Designing a minibinder against RsfS

The site on the bacterial ribosomal silencing factor RsfS poses a problem of mixed chemistry. Aromatic and aliphatic side chains lie among charged residues and exposed backbone groups, so a binder must cover oily surface without leaving polar atoms buried and unpaired.

Target sequence: MKNVKNTLNSKHMLSTISNLLSEHHAINITTIDVKQTTSFTDFMLICEGTSQRHIEALVDELIKSPLITVRNKSQNKCKDDLWMVVDCLDVVVHIMHKDARHHYQLEKLWEPI

Starting binder, 65 residues: SERERKLEEAMAYAERSYDRAMRKIEELSAKGKLSPEEAKDHEDAAQNMALQLLFNGMPQEMLNQ

Predicted complex (target, then binder):
């Protein structure tokens, strides 16, 4: 129905999120288009923070940005020290320490079959 | 109520994420592309992701802030 318009909106959000994370020194930003394999989101963005503090700061920047829609801005109760997930509706953001990223290999899990 | 509806939506959303991840794990395992240890690590990742999505979507009042 409005797939082209929805795709453009989610790509714009993806670019906005990616730029914000890059500006705050997130490392190895990778995106996966999941529109063909699931209906709960359009993209997954996976990146690295250098420490627990850096990961938390990246999460805080996403939540406080007026340009980014976050499903529930009160997200401080369920935190993994090395891996935080921020639900930006059409983009699900994974901010991980390098050790967690290498261990779980989320890219393999969410790649198209 | 609105609070109950938001909880149901958060649970459904987390469940869809978990179910999708489990289907992928099963496919990779059936193709011989995952060892038992790798499959367990991916299952743990799917559970952690689903739990975080659930709490991201829950009303703050239910998190006892």
């Amino acid at each position: 129905m409005k797939n082209v318009k929805n795709t453009l909106n989610s790509k714009h959000m993806l670019s906005t999120i990616s730029n914000l994370l890059s500006e705050h020194h997130a490392i190895n930003i990778t995106t996966i288009d999941v529109k063909q394999t699931t209906s709960f989101t359009d993209f997954m963005l996976i990146c690295e923070g250098t420490s627990q503090r850096h990961i938390e700061a990246l999460v805080d920047e996403l939540i406080k940005s007026p340009l980014i829609t976050v499903r529930n801005k009160s997200q401080n109760k369920c935190k993994d020290d090395l891996w935080m997930v921020v639900d930006c509706l059409d983009v699900v953001v994974h901010i991980m320490h390098k050790d967690a990223r290498h261990h779980y290999q989320l890219e393999k899990l969410w790649e198209p079959i | 109520s609105e609070r109950e509806r938001k909880l149901e939506e958060a649970m459904a959303y987390a469940e869809r994420s978990y179910d999708r991840a489990m289907r992928k794990i099963e496919e990779l395992s059936a193709k011989g592309k995952l060892s038992p240890e790798e499959a367990k690590d991916h299952e743990d990742a799917a559970q952690n992701m689903a739990l975080q999505l659930l709490f991201n979507g829950m009303p703050q009042e239910m998190l006892n802030q």

All structures and binding outcomes here come from computation, not experiment. Each round makes substitutions in the binder and compares the result with the reference, the best design so far.

Round 1. Q: What does His42Arg do in the binder's second helix? A: Predicted binding is weaker, so the starting design remains the reference. His42 hydrogen-bonds to the backbone of the target's Tyr104 and rests against Gln105. The arginine variant cannot be placed with confidence, but a long, charged chain may suit this spot less well than a compact ring.

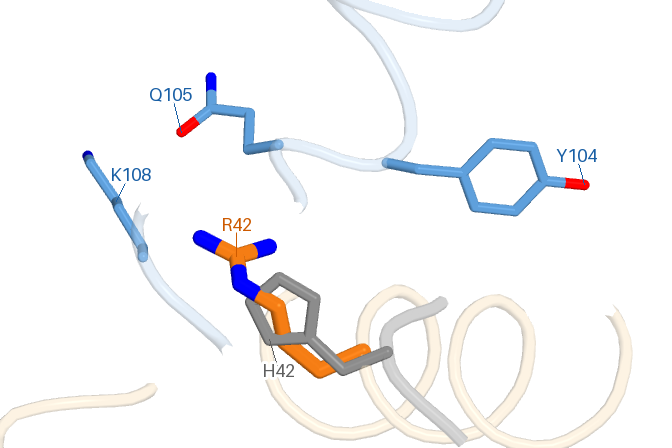
His42Arg near the target's Tyr104, Gln105 and Lys108, with the old side chain gray, the new one orange and target residues blue. Here and below, any dashes link polar atoms that lie close in one sampled model; the text follows the consensus of the predictions, so the two can differ.

Round 2. Q: How does Arg20Tyr, in the first helix, fare? A: It is predicted to boost binding and is carried forward. Arg20 packs only against the target's Trp110. Tyrosine keeps that contact, adds Thr37, Thr38 and Phe40, and hydrogen-bonds to Ser39. A ring with a polar tip plausibly suits this mix of aromatic and hydroxyl-bearing residues.

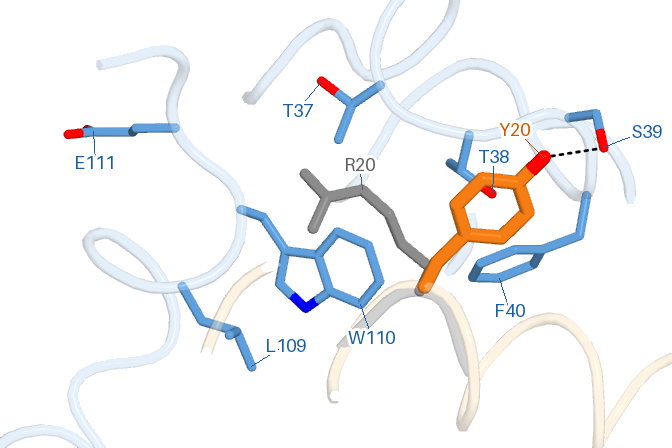
Arg20Tyr with the target's Thr37, Thr38, Ser39, Phe40 and Trp110.

Round 3. Q: What follows from Ser17Ile, one turn earlier? A: The design is far less likely to bind, by the model, and is dropped. Ser17 sits against the target's Phe40. No reliable complex emerges with isoleucine, whose branched side chain may be too bulky for the gap.

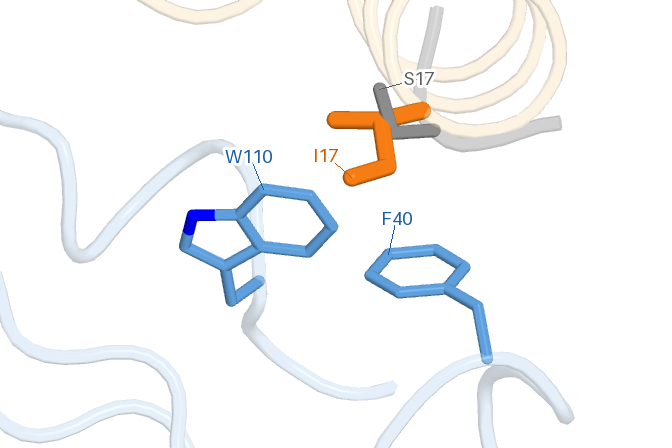
Ser17Ile beside the target's Phe40 and Trp110.

Round 4. Q: Does Lys24Arg, in the first helix, make a difference? A: This variant is predicted to bind better and becomes the reference. Lys24 lies against the target's Leu109 and hydrogen-bonds to the Glu111 backbone. Arginine bonds to the backbones of both and packs against Thr37, Trp110 and Ile113. The charge is unchanged, so the benefit probably comes from the broad guanidinium group and its additional donors.

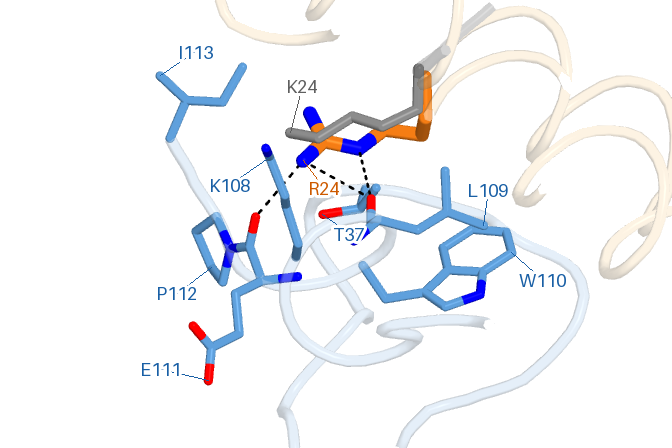
Lys24Arg with the target's Thr37, Leu109, Trp110, Glu111 and Ile113.

Round 5. Q: What happens when Tyr20Arg accompanies Asn56Met? A: Predicted binding is much weaker, and neither is kept. Arg20 retains only the target's Thr38 and Trp110 from tyrosine's wider footprint. In the second helix, Met56 still packs against the target's Asp87 but lacks the side-chain donor for asparagine's hydrogen bond to the Val85 backbone. Either loss could matter.

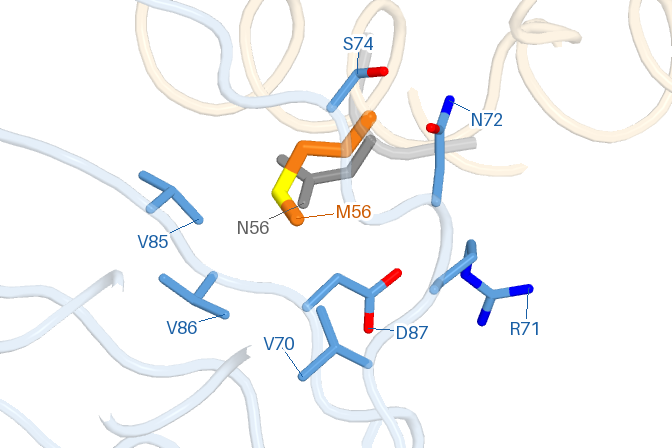
Asn56Met near the target's Asn72, Val85, Val86 and Asp87.

Round 6. Q: What is the effect of Ala45Gln in the second helix? A: It is predicted to diminish binding sharply, so the reference stands. Ala45 nestles against the target's Trp83 and Tyr104. The glutamine variant's placement is uncertain, perhaps because a space suited to a methyl group cannot take a longer chain.

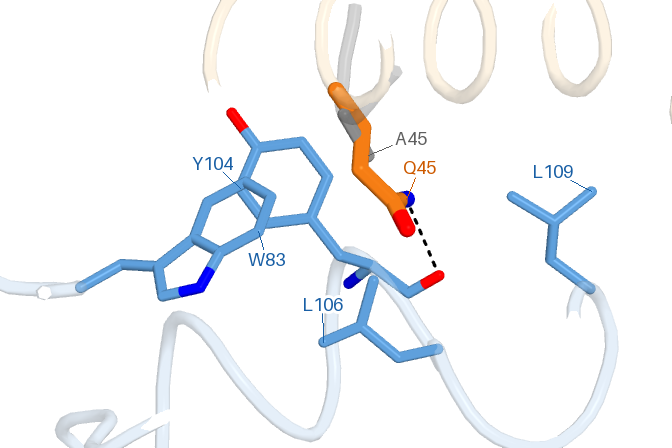
Ala45Gln among the target's Trp83, Tyr104, Leu106 and Leu109.

Round 7. Q: How do Ala21Arg and Gln60Ser perform together? A: The pair is predicted to bind far worse and is discarded. Ala21, in the first helix, touches the target's Trp110, while Gln60, in the binder's tail, hydrogen-bonds to Ser74. The variant yields no trustworthy structure. Forcing a large cation toward oily surface is a plausible cause, but the lost glutamine may contribute.

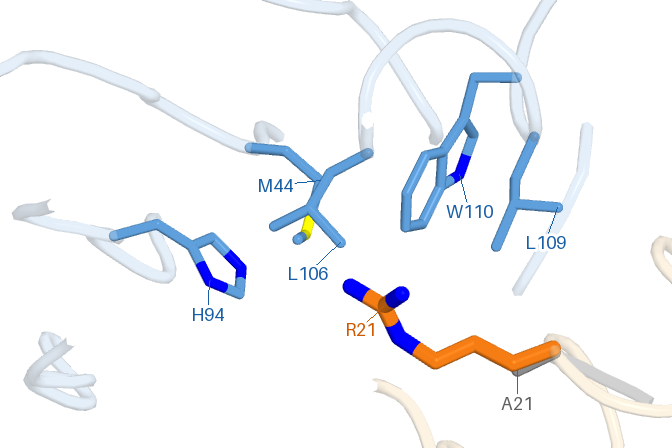
Ala21Arg near the target's Met44, His94, Leu109 and Trp110.

Round 8. Q: What about Tyr13Ile in the first helix with Gly57Leu at the end of the second? A: By the model, this design is much less likely to bind, and it is set aside. Tyr13 packs against the target's Phe40 and Asp87 and hydrogen-bonds to the Phe40 backbone, whereas Gly57 only grazes Arg71. Without a dependable model of the complex, losing the ring and enlarging the glycine both remain possible explanations.

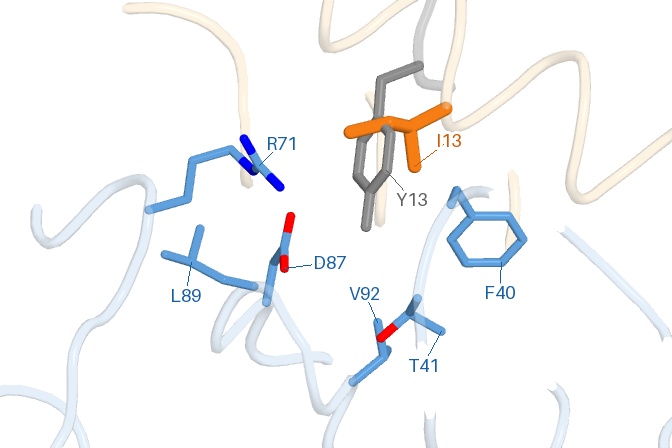
Tyr13Ile with the target's Phe40, Arg71, Asp87 and Val92.

Round 9. Q: What comes of Asp41Asn and Asn56Gln, both in the second helix? A: Predicted binding is stronger, and both enter the reference. Asp41 hardly reaches the target's His103, but neutral Asn41 packs against it and forms a hydrogen bond. Gln56 preserves the hydrogen bonds to the target's Asn72 and Val85 while giving up packing on Gln75 and Asp87. The His103 contact may explain the gain, though neither substitution is tested alone.

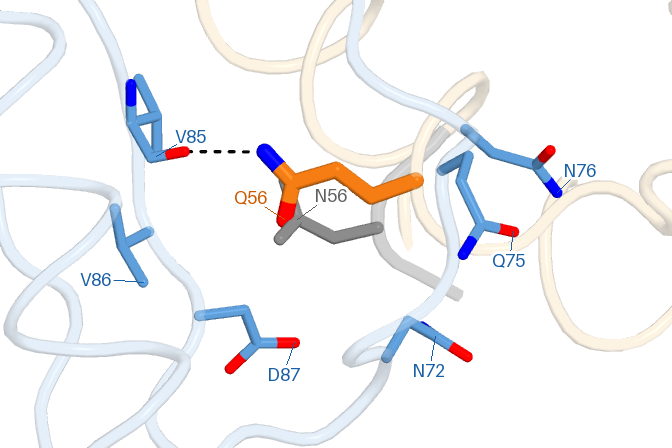
Asn56Gln near the target's Asn72, Gln75, Val85 and Asp87.

Round 10. Q: How does the binder respond to Ala21Val with Ala45Leu? A: Together they are predicted to diminish binding greatly, so both alanines stay. Residue 21 shifts from the target's Trp110 to Leu109, and Leu45 adds Leu106 and Leu109 to its contacts with Trp83 and Tyr104. Meanwhile the binder's Tyr20 loses Ser39 and Phe40, suggesting that the extra bulk disturbs how the helices sit.

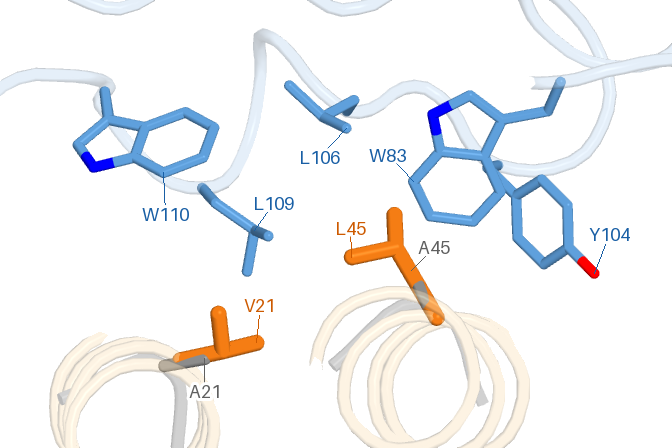
Ala21Val and Ala45Leu with the target's Trp83, Tyr104, Leu106, Leu109 and Trp110.

Round 11. Q: What results from the neighboring substitutions Asn41Met and His42Tyr? A: Predicted binding is about the same, and the reference is retained. Met41 trades the hydrogen bond to the target's His103 for added packing on Tyr104. Tyr42, like histidine, bonds to the backbones of the target's Tyr104 and Gln105, so one ring seems able to stand in for another.

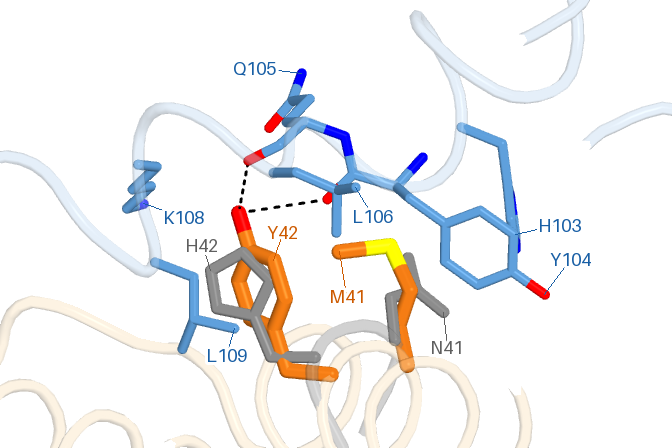
Asn41Met and His42Tyr beside the target's His103, Tyr104, Gln105 and Leu109.

Round 12. Q: What does Tyr20Arg do by itself? A: The design is about as likely to bind, by the model, and Tyr20 stays. Tyrosine packs against the target's Thr38, Ser39, Phe40 and Trp110, which arginine merely brushes. The contacts do not explain why this costs so little. Tyrosine's advantage apparently depends on the rest of the design, and Met56 becomes more suspect in round 5, although the reference has since changed.

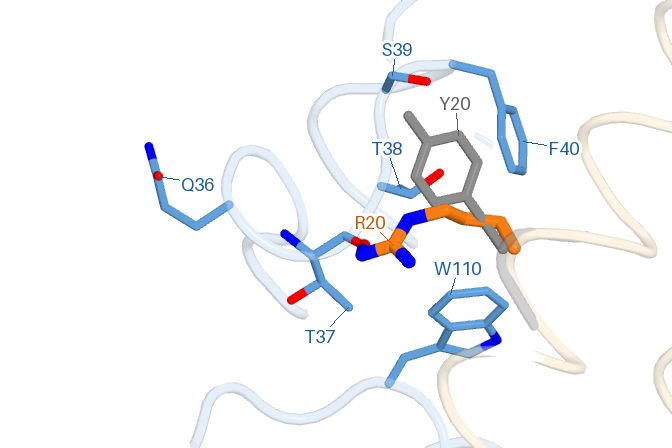
Tyr20Arg with the target's Thr38, Ser39, Phe40 and Trp110.

Round 13. Q: And Ala45Leu alone? A: It is predicted to bind much worse and is not adopted. Leucine keeps alanine's contacts with the target's Trp83 and Tyr104 and adds Leu106, yet this substitution alone could account for round 10. Since polar glutamine and oily leucine both fare badly, size is the likely constraint.

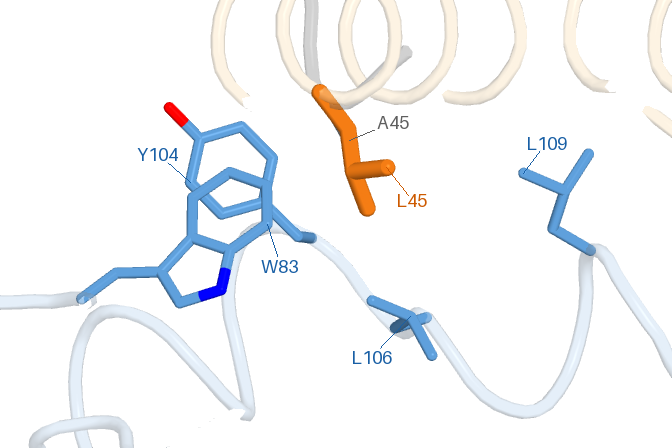
Ala45Leu among the target's Trp83, Tyr104, Leu106 and Leu109.

Round 14. Q: How does Arg24Lys fare alongside Gln52Asn in the second helix? A: Predicted binding becomes far weaker, leaving the reference unchanged. Lys24 still bonds to target backbone but loses arginine's packing on Thr37 and Trp110. Gln52 hydrogen-bonds to the backbone of the target's strand at Trp83 and Val85; the shorter asparagine turns instead to Lys77 and Cys78. Both changes may contribute.

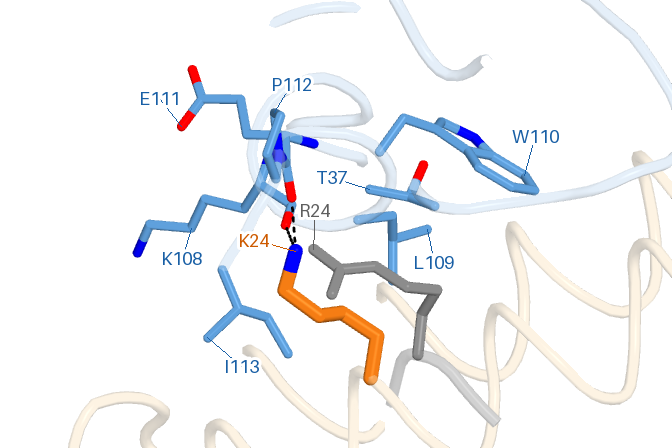
Arg24Lys with the target's Thr37, Lys108, Leu109, Trp110 and Glu111.

Round 15. Q: What is the outcome of Ile25Asn with Gln52Leu? A: The variant is far less likely to bind, by the model, and is abandoned. Residue 25, in the first helix, only skims the target's Leu109 in either form. Leu52 packs against the target's Cys78 and Val85 but cannot make glutamine's bonds to the strand. That shared loss with round 14 implicates position 52, though Asn25 could also unsettle the binder's fold.

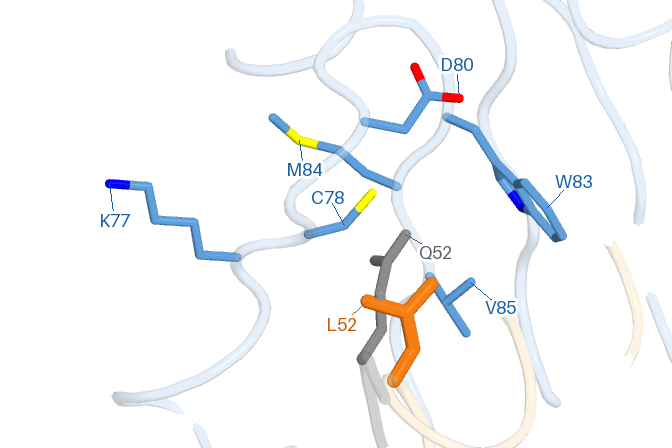
Gln52Leu near the target's Cys78, Trp83, Met84 and Val85.

Round 16. Q: What do Lys31Ser, ending the first helix, and His42Phe do? A: The pair is predicted to bind about equally well and is not carried forward. Residue 31 touches the target's Ile113 either way. Phe42 loses histidine's hydrogen bonds but still packs against the target's Lys108 and Leu109, hinting that ring shape matters more here than polarity.

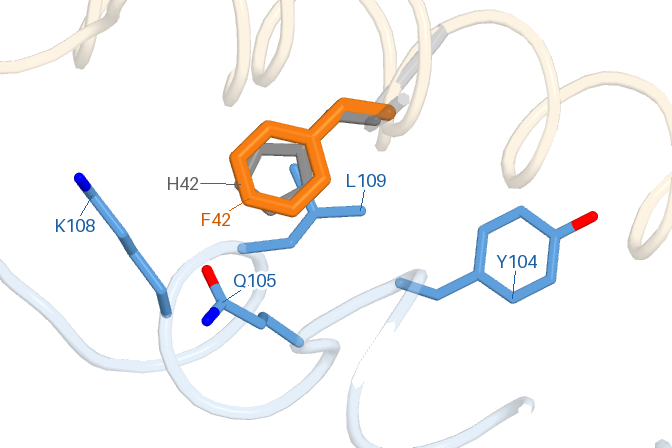
His42Phe with the target's Tyr104, Gln105, Lys108 and Leu109.

Round 17. Q: How do Ile25Met and Asn41Pro affect the design? A: Predicted binding is essentially unchanged, and so is the reference. Met25, like isoleucine, scarcely meets the target's Leu109. Pro41 gives up the hydrogen bond to the target's His103 but packs against His103 and Tyr104. As with Met41, packing may compensate for that bond.

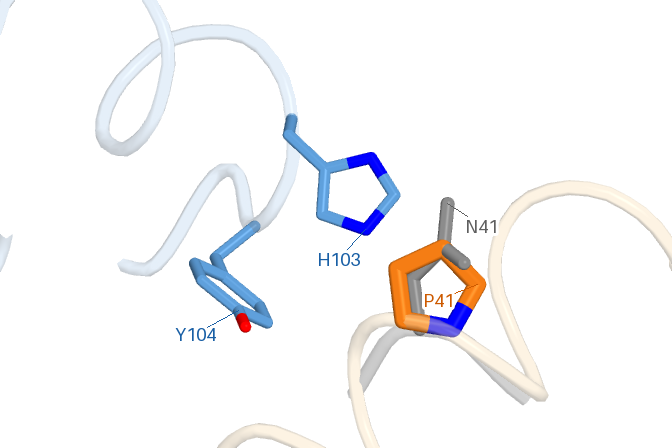
Asn41Pro beside the target's His103 and Tyr104.

Round 18. Q: What follows from Tyr13Phe and Arg16Lys in the first helix? A: They are predicted to boost binding, giving a new reference. Phe13 forgoes tyrosine's hydrogen bond to the target's Asp87, keeps its packing on Phe40, Arg71 and Asp87, and gains Val92. Lys16 settles against Phe40, which arginine only grazes. Closer nonpolar packing may outweigh the lost bond, but the credit cannot be divided.

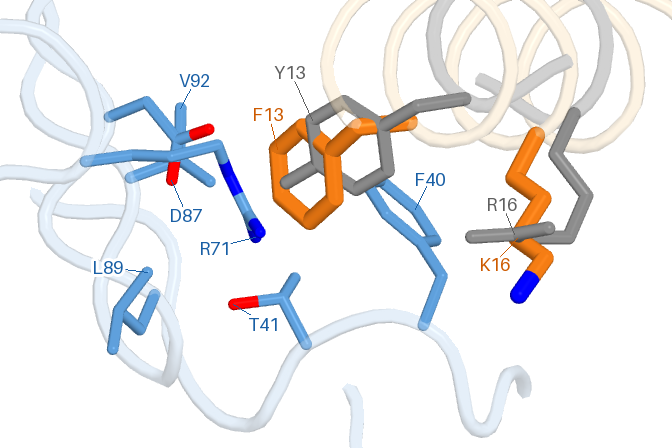
Tyr13Phe and Arg16Lys with the target's Phe40, Arg71, Asp87 and Val92.

Round 19. Q: What happens with Phe13Tyr plus Leu53Met in the second helix? A: The design is predicted to bind worse, and neither is kept. Tyr13 hydrogen-bonds to the target's Asp87 and Phe40 backbone but loses Val92. Met53 reaches Val92 while surrendering leucine's contacts with Val85 and Asp87. The added hydrogen bonds apparently do not repay the altered packing, though either substitution could be responsible.

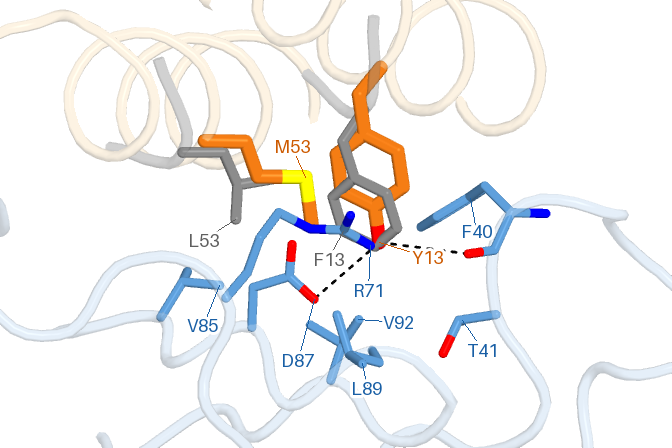
Phe13Tyr and Leu53Met near the target's Phe40, Val85, Asp87 and Val92.

The best design is the reference from round 18, carrying Tyr13Phe, Arg16Lys, Arg20Tyr, Lys24Arg, Asp41Asn and Asn56Gln. It is predicted to bind far better than the starting design, with a confidently modelled interface.

Final binder: SERERKLEEAMAFAEKSYDYAMRRIEELSAKGKLSPEEAKNHEDAAQNMALQLLFQGMPQEMLNQ

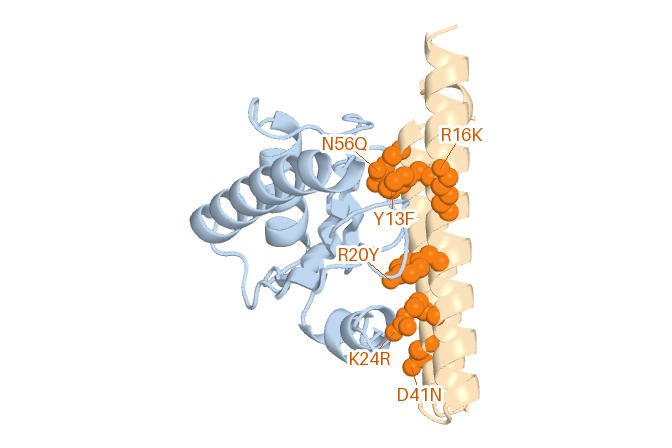
The final complex, with the target pale blue, the binder pale orange and side chains that differ from the start shown as orange spheres.

What does RsfS want from a binder? Along the first helix, the predictions favor Phe13 and Lys16, as a pair, against the target's Phe40, and Arg24 donating hydrogen bonds to the Leu109 and Glu111 backbones. Tyr20 bridges the target's Phe40 and Trp110, although its advantage depends on context.

Along the second helix, the predictions favor glutamine at 52 and an amide at 56 to bond with the backbone of the target's strand, with Leu53 packing alongside. Met49, never varied, lies against the target's Met44, Trp83, Val85, His94 and Trp110. Position 41 accepts several neutral residues beside the target's His103, and position 42 accepts several rings, while arginine there fares worse.

Above all, the predictions favor keeping the binder's Ser17 and Ala45 small, and probably Ala21 too. Avoid adding bulk there, even when it makes new contacts, and be wary of sacrificing the hydrogen bonds to the target's Trp83 and Val85 backbone.